User: How does this minibinder sit on its target, a PTS EIIA type-2 domain-containing protein?

Target: MTSIPVVPVELTNDVLKQKSSIIRLMAQNSQNYLTDVEKFVADVMAHEQEMDTDVLPDIALPHAKSDGVRTPFIAVSKYSDGIIWNNNNKVKLIVMIGAQENADKEHLTIIAKLAANLADDDFIAQLLNSDIQTIAHKVRGIYE

Starting binder: MSIKEKAIKLLAKLKKLAKKTDDPKFIASLFFLGLYGYPENDEEFKELVFDTFNERLSELSPENRKEAKKIFNDYKKN

The predicted pose of the binder on its target:
């Protein structure tokens, strides 16, 4: 795969700033890449119960391989005030990854490249100082 | 920088983060992220991740070590 769609998702004031609500909103805004939004949301939430995805500072990486995914994709959201995710960290950047149920190597490659760049403190600082459209552009650039 | 070199840098950062807490779920999750950091079937890289994980586990209480191993192994099976 030479590129991957990256969907910018704005967190407006009317969105409840909780993990499940944000995952649902990001999935709904990514519906062009899904065959079953609710199935994907359930699979991401099940993964969140099994393993923490907010282990890097400021960042949560909710993700799943799911029968509800048509095409692999990334969605991005930002909330400067921070959202309590799984750990005591407040998460400001949420990067959600979806892949097909049978996409083991592809899914790992998507996550690997993303995690390697998100470990770079300068890159994270740039993302956190950018609007969501610019964040999506920069994330998309990882895969180009 | 190659993807493998980036993955090794990620693992080094995860090692530093793992020392901030004795929470077994947090530690297991960090090293799963490290294992994902290089998508190729590279036994040398896998050994590096497991060696780093086991080094950190040896510093934990027996209860936390057991729990971190359990979480890591349960997720790997899924």

Expert: Mainly through its first two helices. On helix 1, Lys6, Leu10 and Lys13 lie along the target's helix from Ala115 to Asp121. Helix 2 follows the target's Met51 to Leu56 loop and reaches Leu108 and Ile111, while helix 4 meets target His47 and Met51. All structures and outcomes here are model predictions, untested by experiment.

Each candidate is compared with the template, the best design so far. Mutations are always in the binder.

User: What does Glu40Val do?

Expert: It is strongly disfavored by the calculation, and no reliable pose emerges. This loop residue has no steady hold on the target in the starting design, so the contacts don't explain the loss.

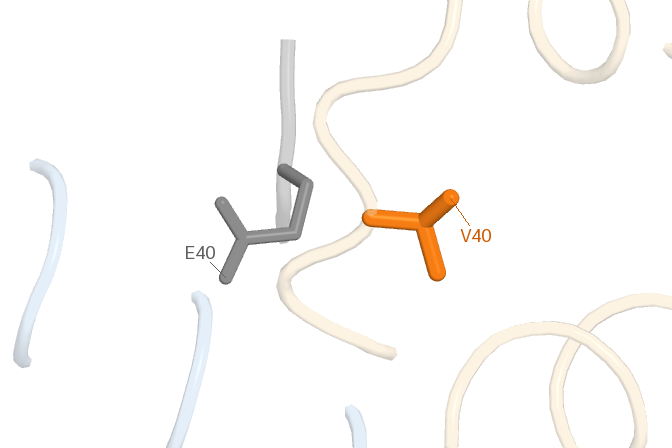
Glu40Val overlaid on the template's pose, with the old side chain gray and the new one orange; target residues, blue in these close-ups, are too distant to appear. Here and below, any dashes link polar atoms that lie close in one sampled model; the text counts only contacts that most of the models share.

User: And Lys6Trp, in helix 1?

Expert: It is predicted to weaken binding. Lys6 rests against target Ala116, whereas the tryptophan candidate has no dependable placement. A rigid double ring may fit poorly where a flexible chain can adapt.

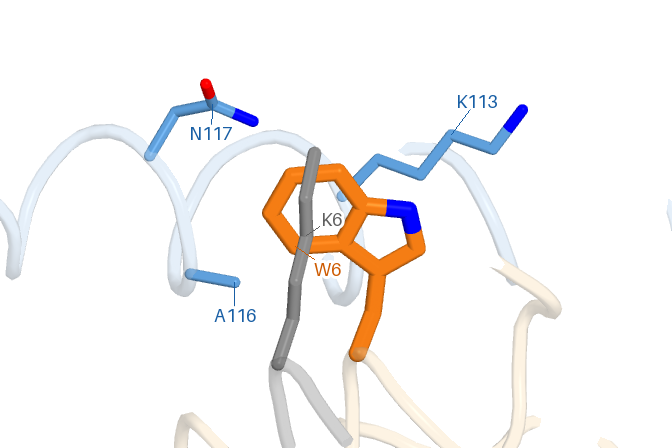
Lys6Trp with target Lys113, Ala116 and Asn117.

User: How does Pro39Leu fare?

Expert: It comes out far behind in the prediction, with its pose uncertain. Pro39 nestles against target Leu108, Thr109 and Ala112. Leucine is also hydrophobic, so proline's compact shape or its restraint on the loop probably matters.

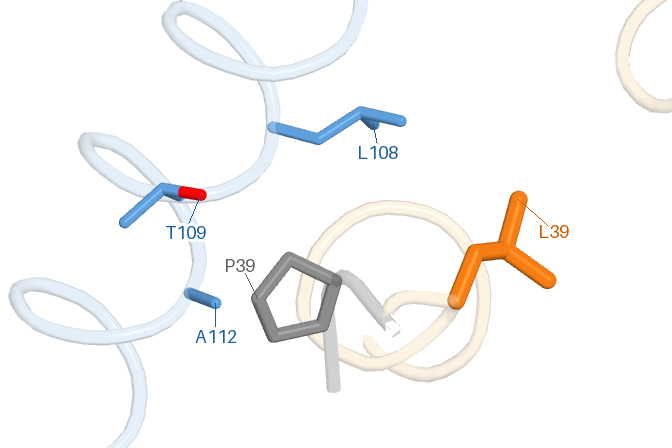
Pro39Leu with target Leu108, Thr109 and Ala112.

User: What about Lys13Phe together with Leu33Phe?

Expert: The pair is expected to reduce affinity, and the model cannot place it with confidence. Lys13 forms a salt bridge with target Asp121 and a hydrogen bond to the Ala119 backbone, neither possible for a phenylalanine side chain. Leu33 touches target Leu56 and Ala115, where a ring might crowd. Either mutation could be responsible.

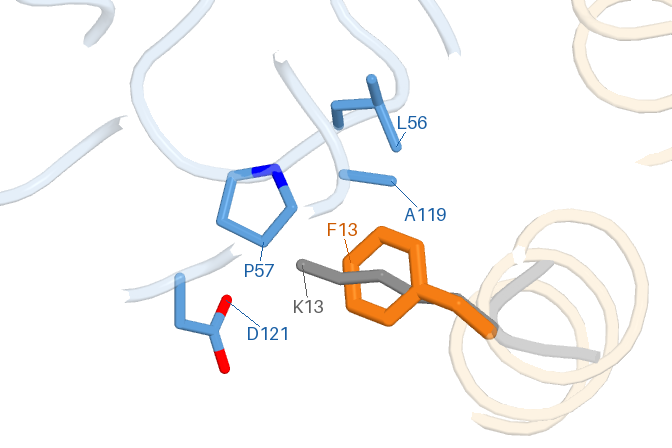
Lys13Phe overlaid on the template's pose, with target Leu56, Pro57, Ala119 and Asp121.

User: Phe32Leu, in helix 2?

Expert: Predicted binding is about unchanged, so the template stays. Both side chains lean on target Met51, suggesting that this hydrophobic contact needs no aromatic ring.

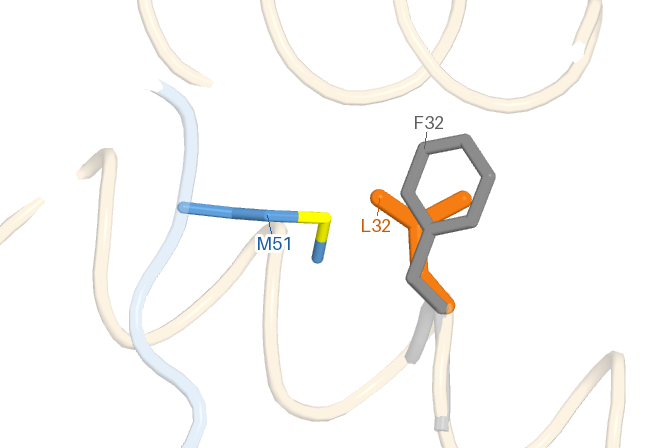
Phe32Leu with target Met51.

User: What happens with Tyr36Glu?

Expert: It is favored by the calculation and becomes the template. Tyrosine touches target Leu108 and Ile111; glutamate keeps only Ile111, and binder Ser29 loses its contact with Met51. Those losses don't explain a gain, though a smaller, polar side chain may sit more comfortably near target His63.

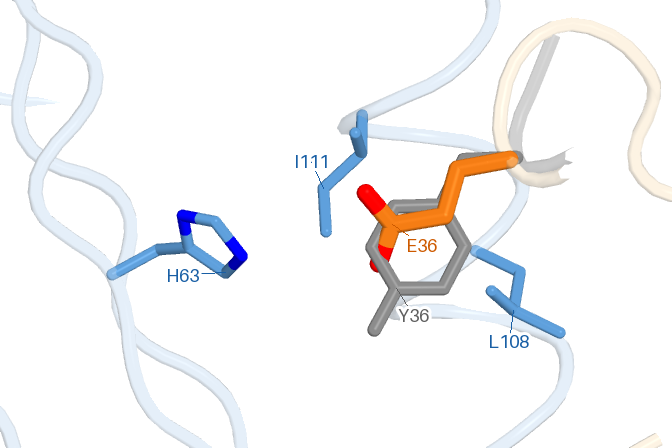
Tyr36Glu with target His63, Leu108 and Ile111.

User: And Lys25Arg with Leu33Ala?

Expert: Together they are predicted to weaken binding sharply. The binder adopts another pose, where Arg25 has no steady partner in place of lysine's salt bridge to target Asp52 and hydrogen bond to the Gln49 backbone. Ala33 meets target Ala112 instead of Leu56 and Ala115. The two effects cannot be separated.

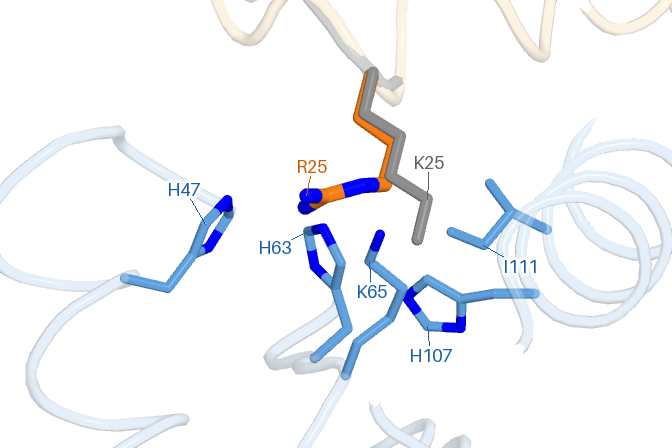
Lys25Arg with the old binder overlaid on the new pose, showing target His47, His63, Lys65, His107 and Ile111.

User: What does Gly37Leu do?

Expert: The calculation disfavors it heavily and finds no convincing pose. Gly37, in helix 2, just grazes target Ala112. The helix may pass too close to the target here to admit a large side chain.

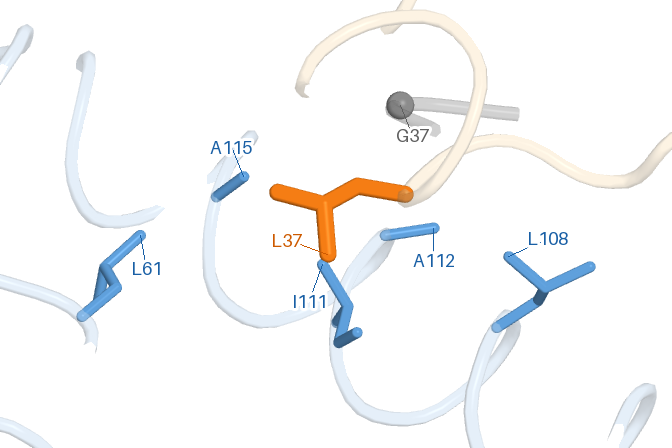
Gly37Leu overlaid on the template's pose, with target Leu61, Leu108, Ile111, Ala112 and Ala115.

User: How about Leu10Phe?

Expert: It comes out behind in the prediction. The ring keeps target Ala115 and adds Leu56 and Ala119; binder Leu33 also reaches Leu61, and Glu36 hydrogen-bonds to His63. However, binder Ile3 and Lys6 lose target Lys113 and Ala116. The extra bulk may lift the start of helix 1 away.

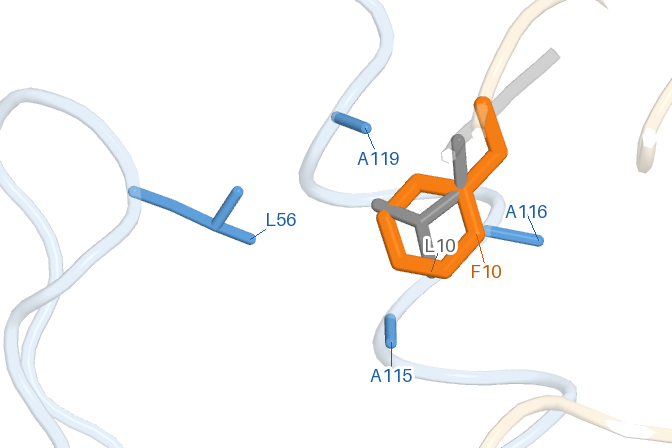
Leu10Phe with target Leu56, Ala115, Ala116 and Ala119.

User: Leu33Ser?

Expert: A large drop in affinity is expected, and the pose is unresolved. With this mutation alone, the result points to leucine's hydrophobic contact with target Leu56 and Ala115, which small, polar serine is unlikely to supply.

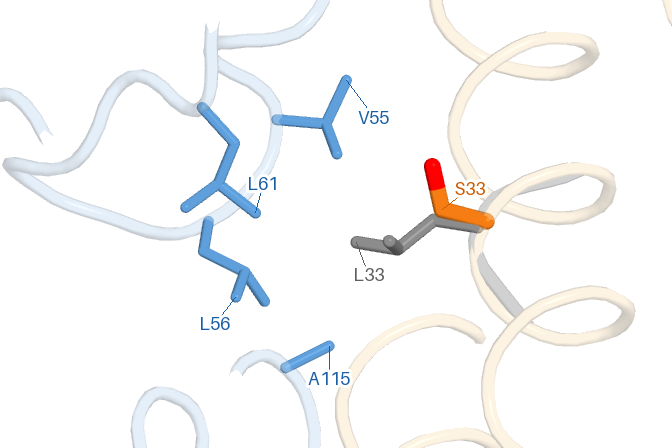
Leu33Ser overlaid on the template's pose, with target Val55, Leu56, Leu61 and Ala115.

User: What is the effect of Glu36Leu?

Expert: It is strongly disfavored by the calculation. Leucine keeps target Ile111 and regains Leu108, while binder Ile3 loses Lys113. Both tyrosine and leucine touch Leu108 yet trail glutamate, which suggests that polarity or charge counts for more here than added hydrophobic contact.

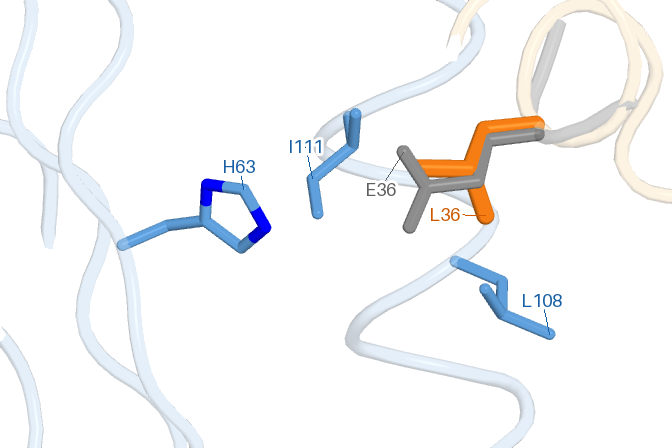
Glu36Leu with target His63, Leu108 and Ile111.

User: And Leu33His?

Expert: The prediction puts it behind the template. The binder changes pose, and His33 lies against target Lys113 instead of Leu56 and Ala115. A polar ring seems a poor match for leucine's hydrophobic site.

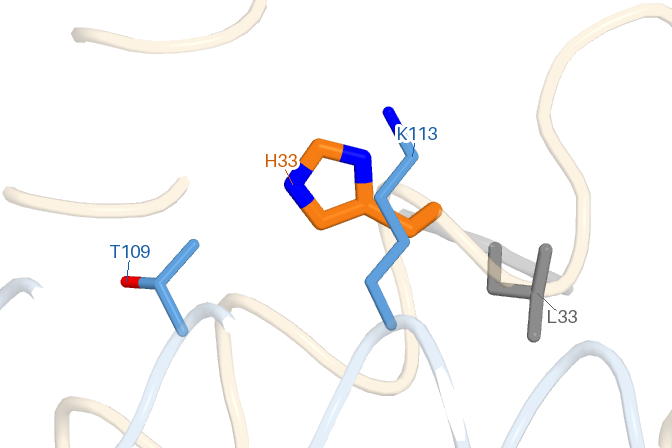
Leu33His with the old binder overlaid on the new pose, showing target Thr109 and Lys113.

User: What does Phe26Arg do, early in helix 2?

Expert: It is expected to enhance affinity, and is carried forward in the template. Phenylalanine simply rests on target Val55. Arginine keeps that contact and adds salt bridges to Asp52 and Asp54, plus a hydrogen bond to the Asp54 backbone. Matching this acidic loop with a positive charge plausibly outweighs binder Ile3 losing target Lys113.

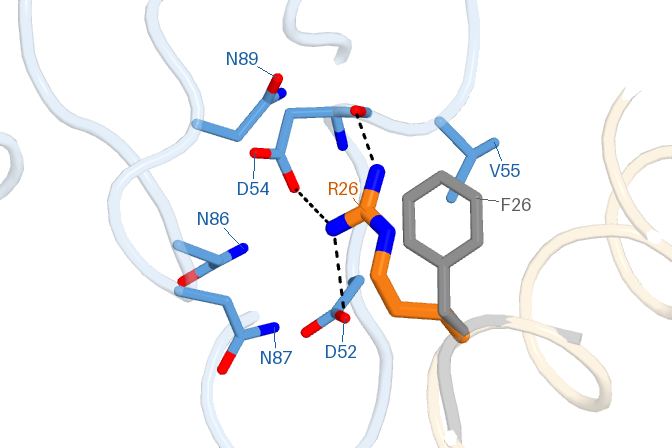
Phe26Arg with target Asp52, Asp54, Val55 and Asn87.

User: Asp23Asn, in the loop before that helix?

Expert: The calculation sees no real difference, and the template is retained. Either residue only brushes target Asn87, so the charge seems unimportant. Binder Arg26 loses its contact with Val55 at no evident cost.

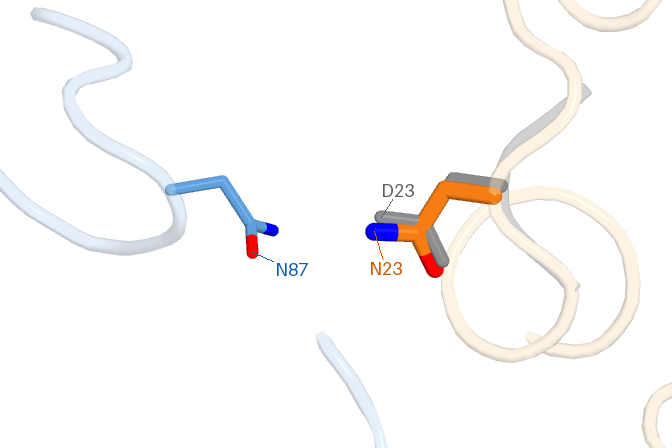
Asp23Asn with target Asn87.

User: What about Lys13Leu?

Expert: It comes out roughly level in the prediction and is not adopted. The pose changes, with Leu13 against target Ala112 and Ala116 in place of lysine's links to Ala119 and Asp121. Since the arrangement differs, this doesn't show that the salt bridge is dispensable in the template's pose.

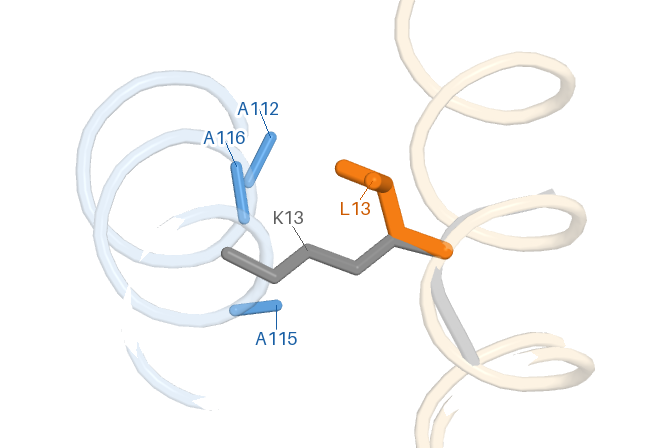
Lys13Leu with the old binder overlaid on the new pose, showing target Ala112, Ala115 and Ala116.

User: How does Gly37Val fare?

Expert: It is predicted to weaken binding. Valine presses on target Ala112, and binder Ile3 and Leu10 pick up Lys113 and Ala119. But the salt bridge that binder Glu40 makes with target Lys105 in the current template disappears. As with leucine, added bulk here probably disturbs the close fit.

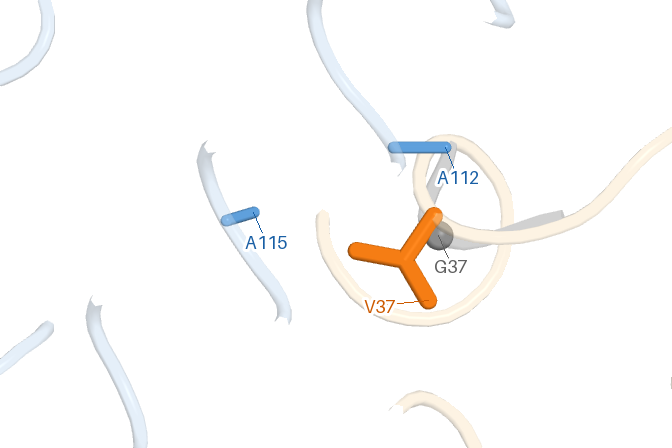
Gly37Val with target Ala112 and Ala115.

User: And Leu30Met with Tyr75Ala?

Expert: This candidate comes out ahead in the prediction and takes over as the template. Met30, in helix 2, keeps leucine's contact with target Val55. In helix 4, Ala75 retains Met51 but gives up tyrosine's contact with Glu50 and hydrogen bond to His47. Binder Leu10 gains target Leu56 and Ala119, while Arg26 loses Val55 and Ile71 loses Met51. The binder may settle better around helix 1, but neither mutation can be credited alone.

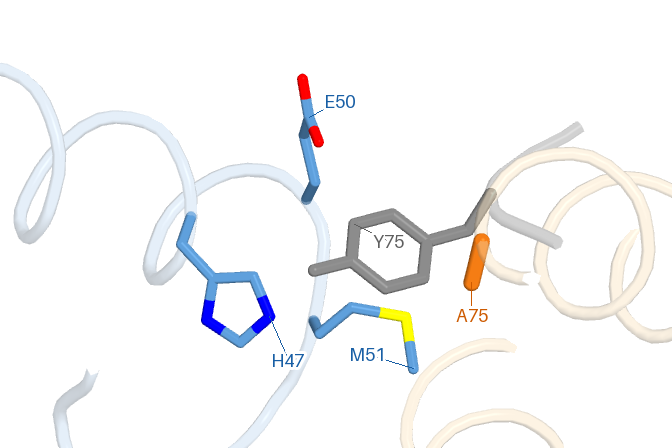
Tyr75Ala with target His47, Glu50 and Met51.

User: What does Glu40Val do on this template?

Expert: Expected affinity hardly moves, so Glu40 stays. Valine gives up the salt bridge to target Lys105, and binder Pro39 loses Thr109. The same mutation is heavily disfavored in the starting design, where Glu40 has no steady partner. The contacts don't explain that contrast, but the effect evidently depends on the rest of the binder.

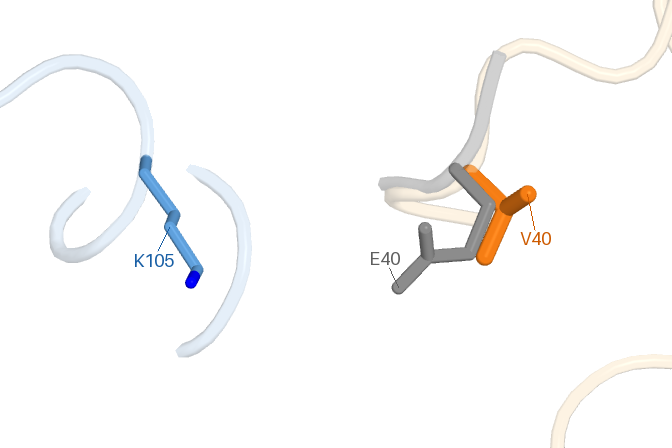
Glu40Val with target Lys105.

User: And Arg26Phe?

Expert: The reversal is disfavored by the calculation. Phenylalanine lies against target Asp52, Asp54 and Val55 but cannot make arginine's salt bridges or hydrogen bond. Binder Leu33 gains Val55, while Leu10 loses Leu56 and Ala119, and Lys13 loses Pro57. Arginine leads in both backgrounds, supporting the inference that its charge suits this loop.

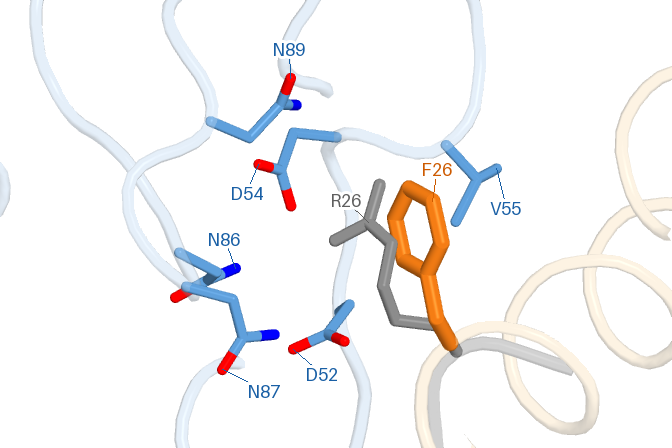
Arg26Phe with target Asp52, Asp54, Val55 and Asn87.

User: Which design is best overall?

Expert: The one carrying Phe26Arg, Leu30Met, Tyr36Glu and Tyr75Ala. It comes out far ahead of the start in the prediction, with a confidently modelled interface.

Final binder: MSIKEKAIKLLAKLKKLAKKTDDPKRIASMFFLGLEGYPENDEEFKELVFDTFNERLSELSPENRKEAKKIFNDAKKN

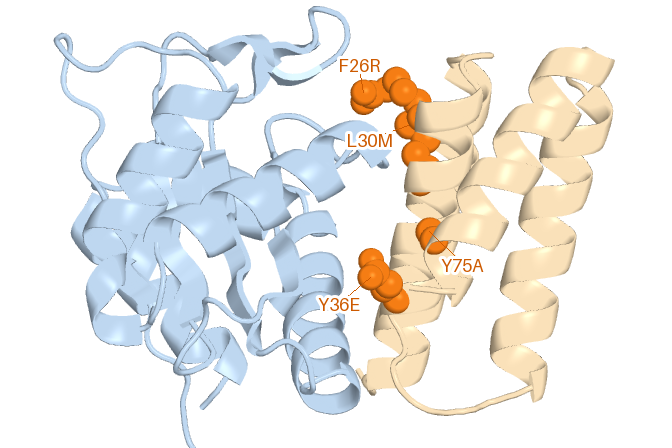
The final complex, with the target pale blue, the binder pale orange and the side chains that differ from the start as orange spheres.

User: So what does this target want from a binder?

Expert: The predictions favor a closely fitted hydrophobic center with charged residues around it. Binder Leu10 and Leu33 cover the patch around target Leu56 and Ala115, and Pro39 sits against Leu108, Thr109 and Ala112. Met30 meets target Val55, and either phenylalanine or leucine at 32 serves for Met51.

At the target's acidic loop, the predictions favor arginine at binder position 26, facing Asp52 and Asp54. Lys25 also pairs with Asp52 and Lys13 with Asp121, though neither is shown to be essential. Position 36 does best with glutamate, despite its hydrophobic neighbor, target Ile111. Glu40's salt bridge to Lys105 appears optional in the final design, and alanine at 75 is favored in combination with Met30.

The calculations argue against bulky rings at binder positions 6 and 10, polar replacements for Leu33, leucine at 36 or 39, and larger residues in place of Gly37. Several of those mutations add contacts and still fall behind, so the predictions favor side chains whose size and charge match each site over simply touching more of the target.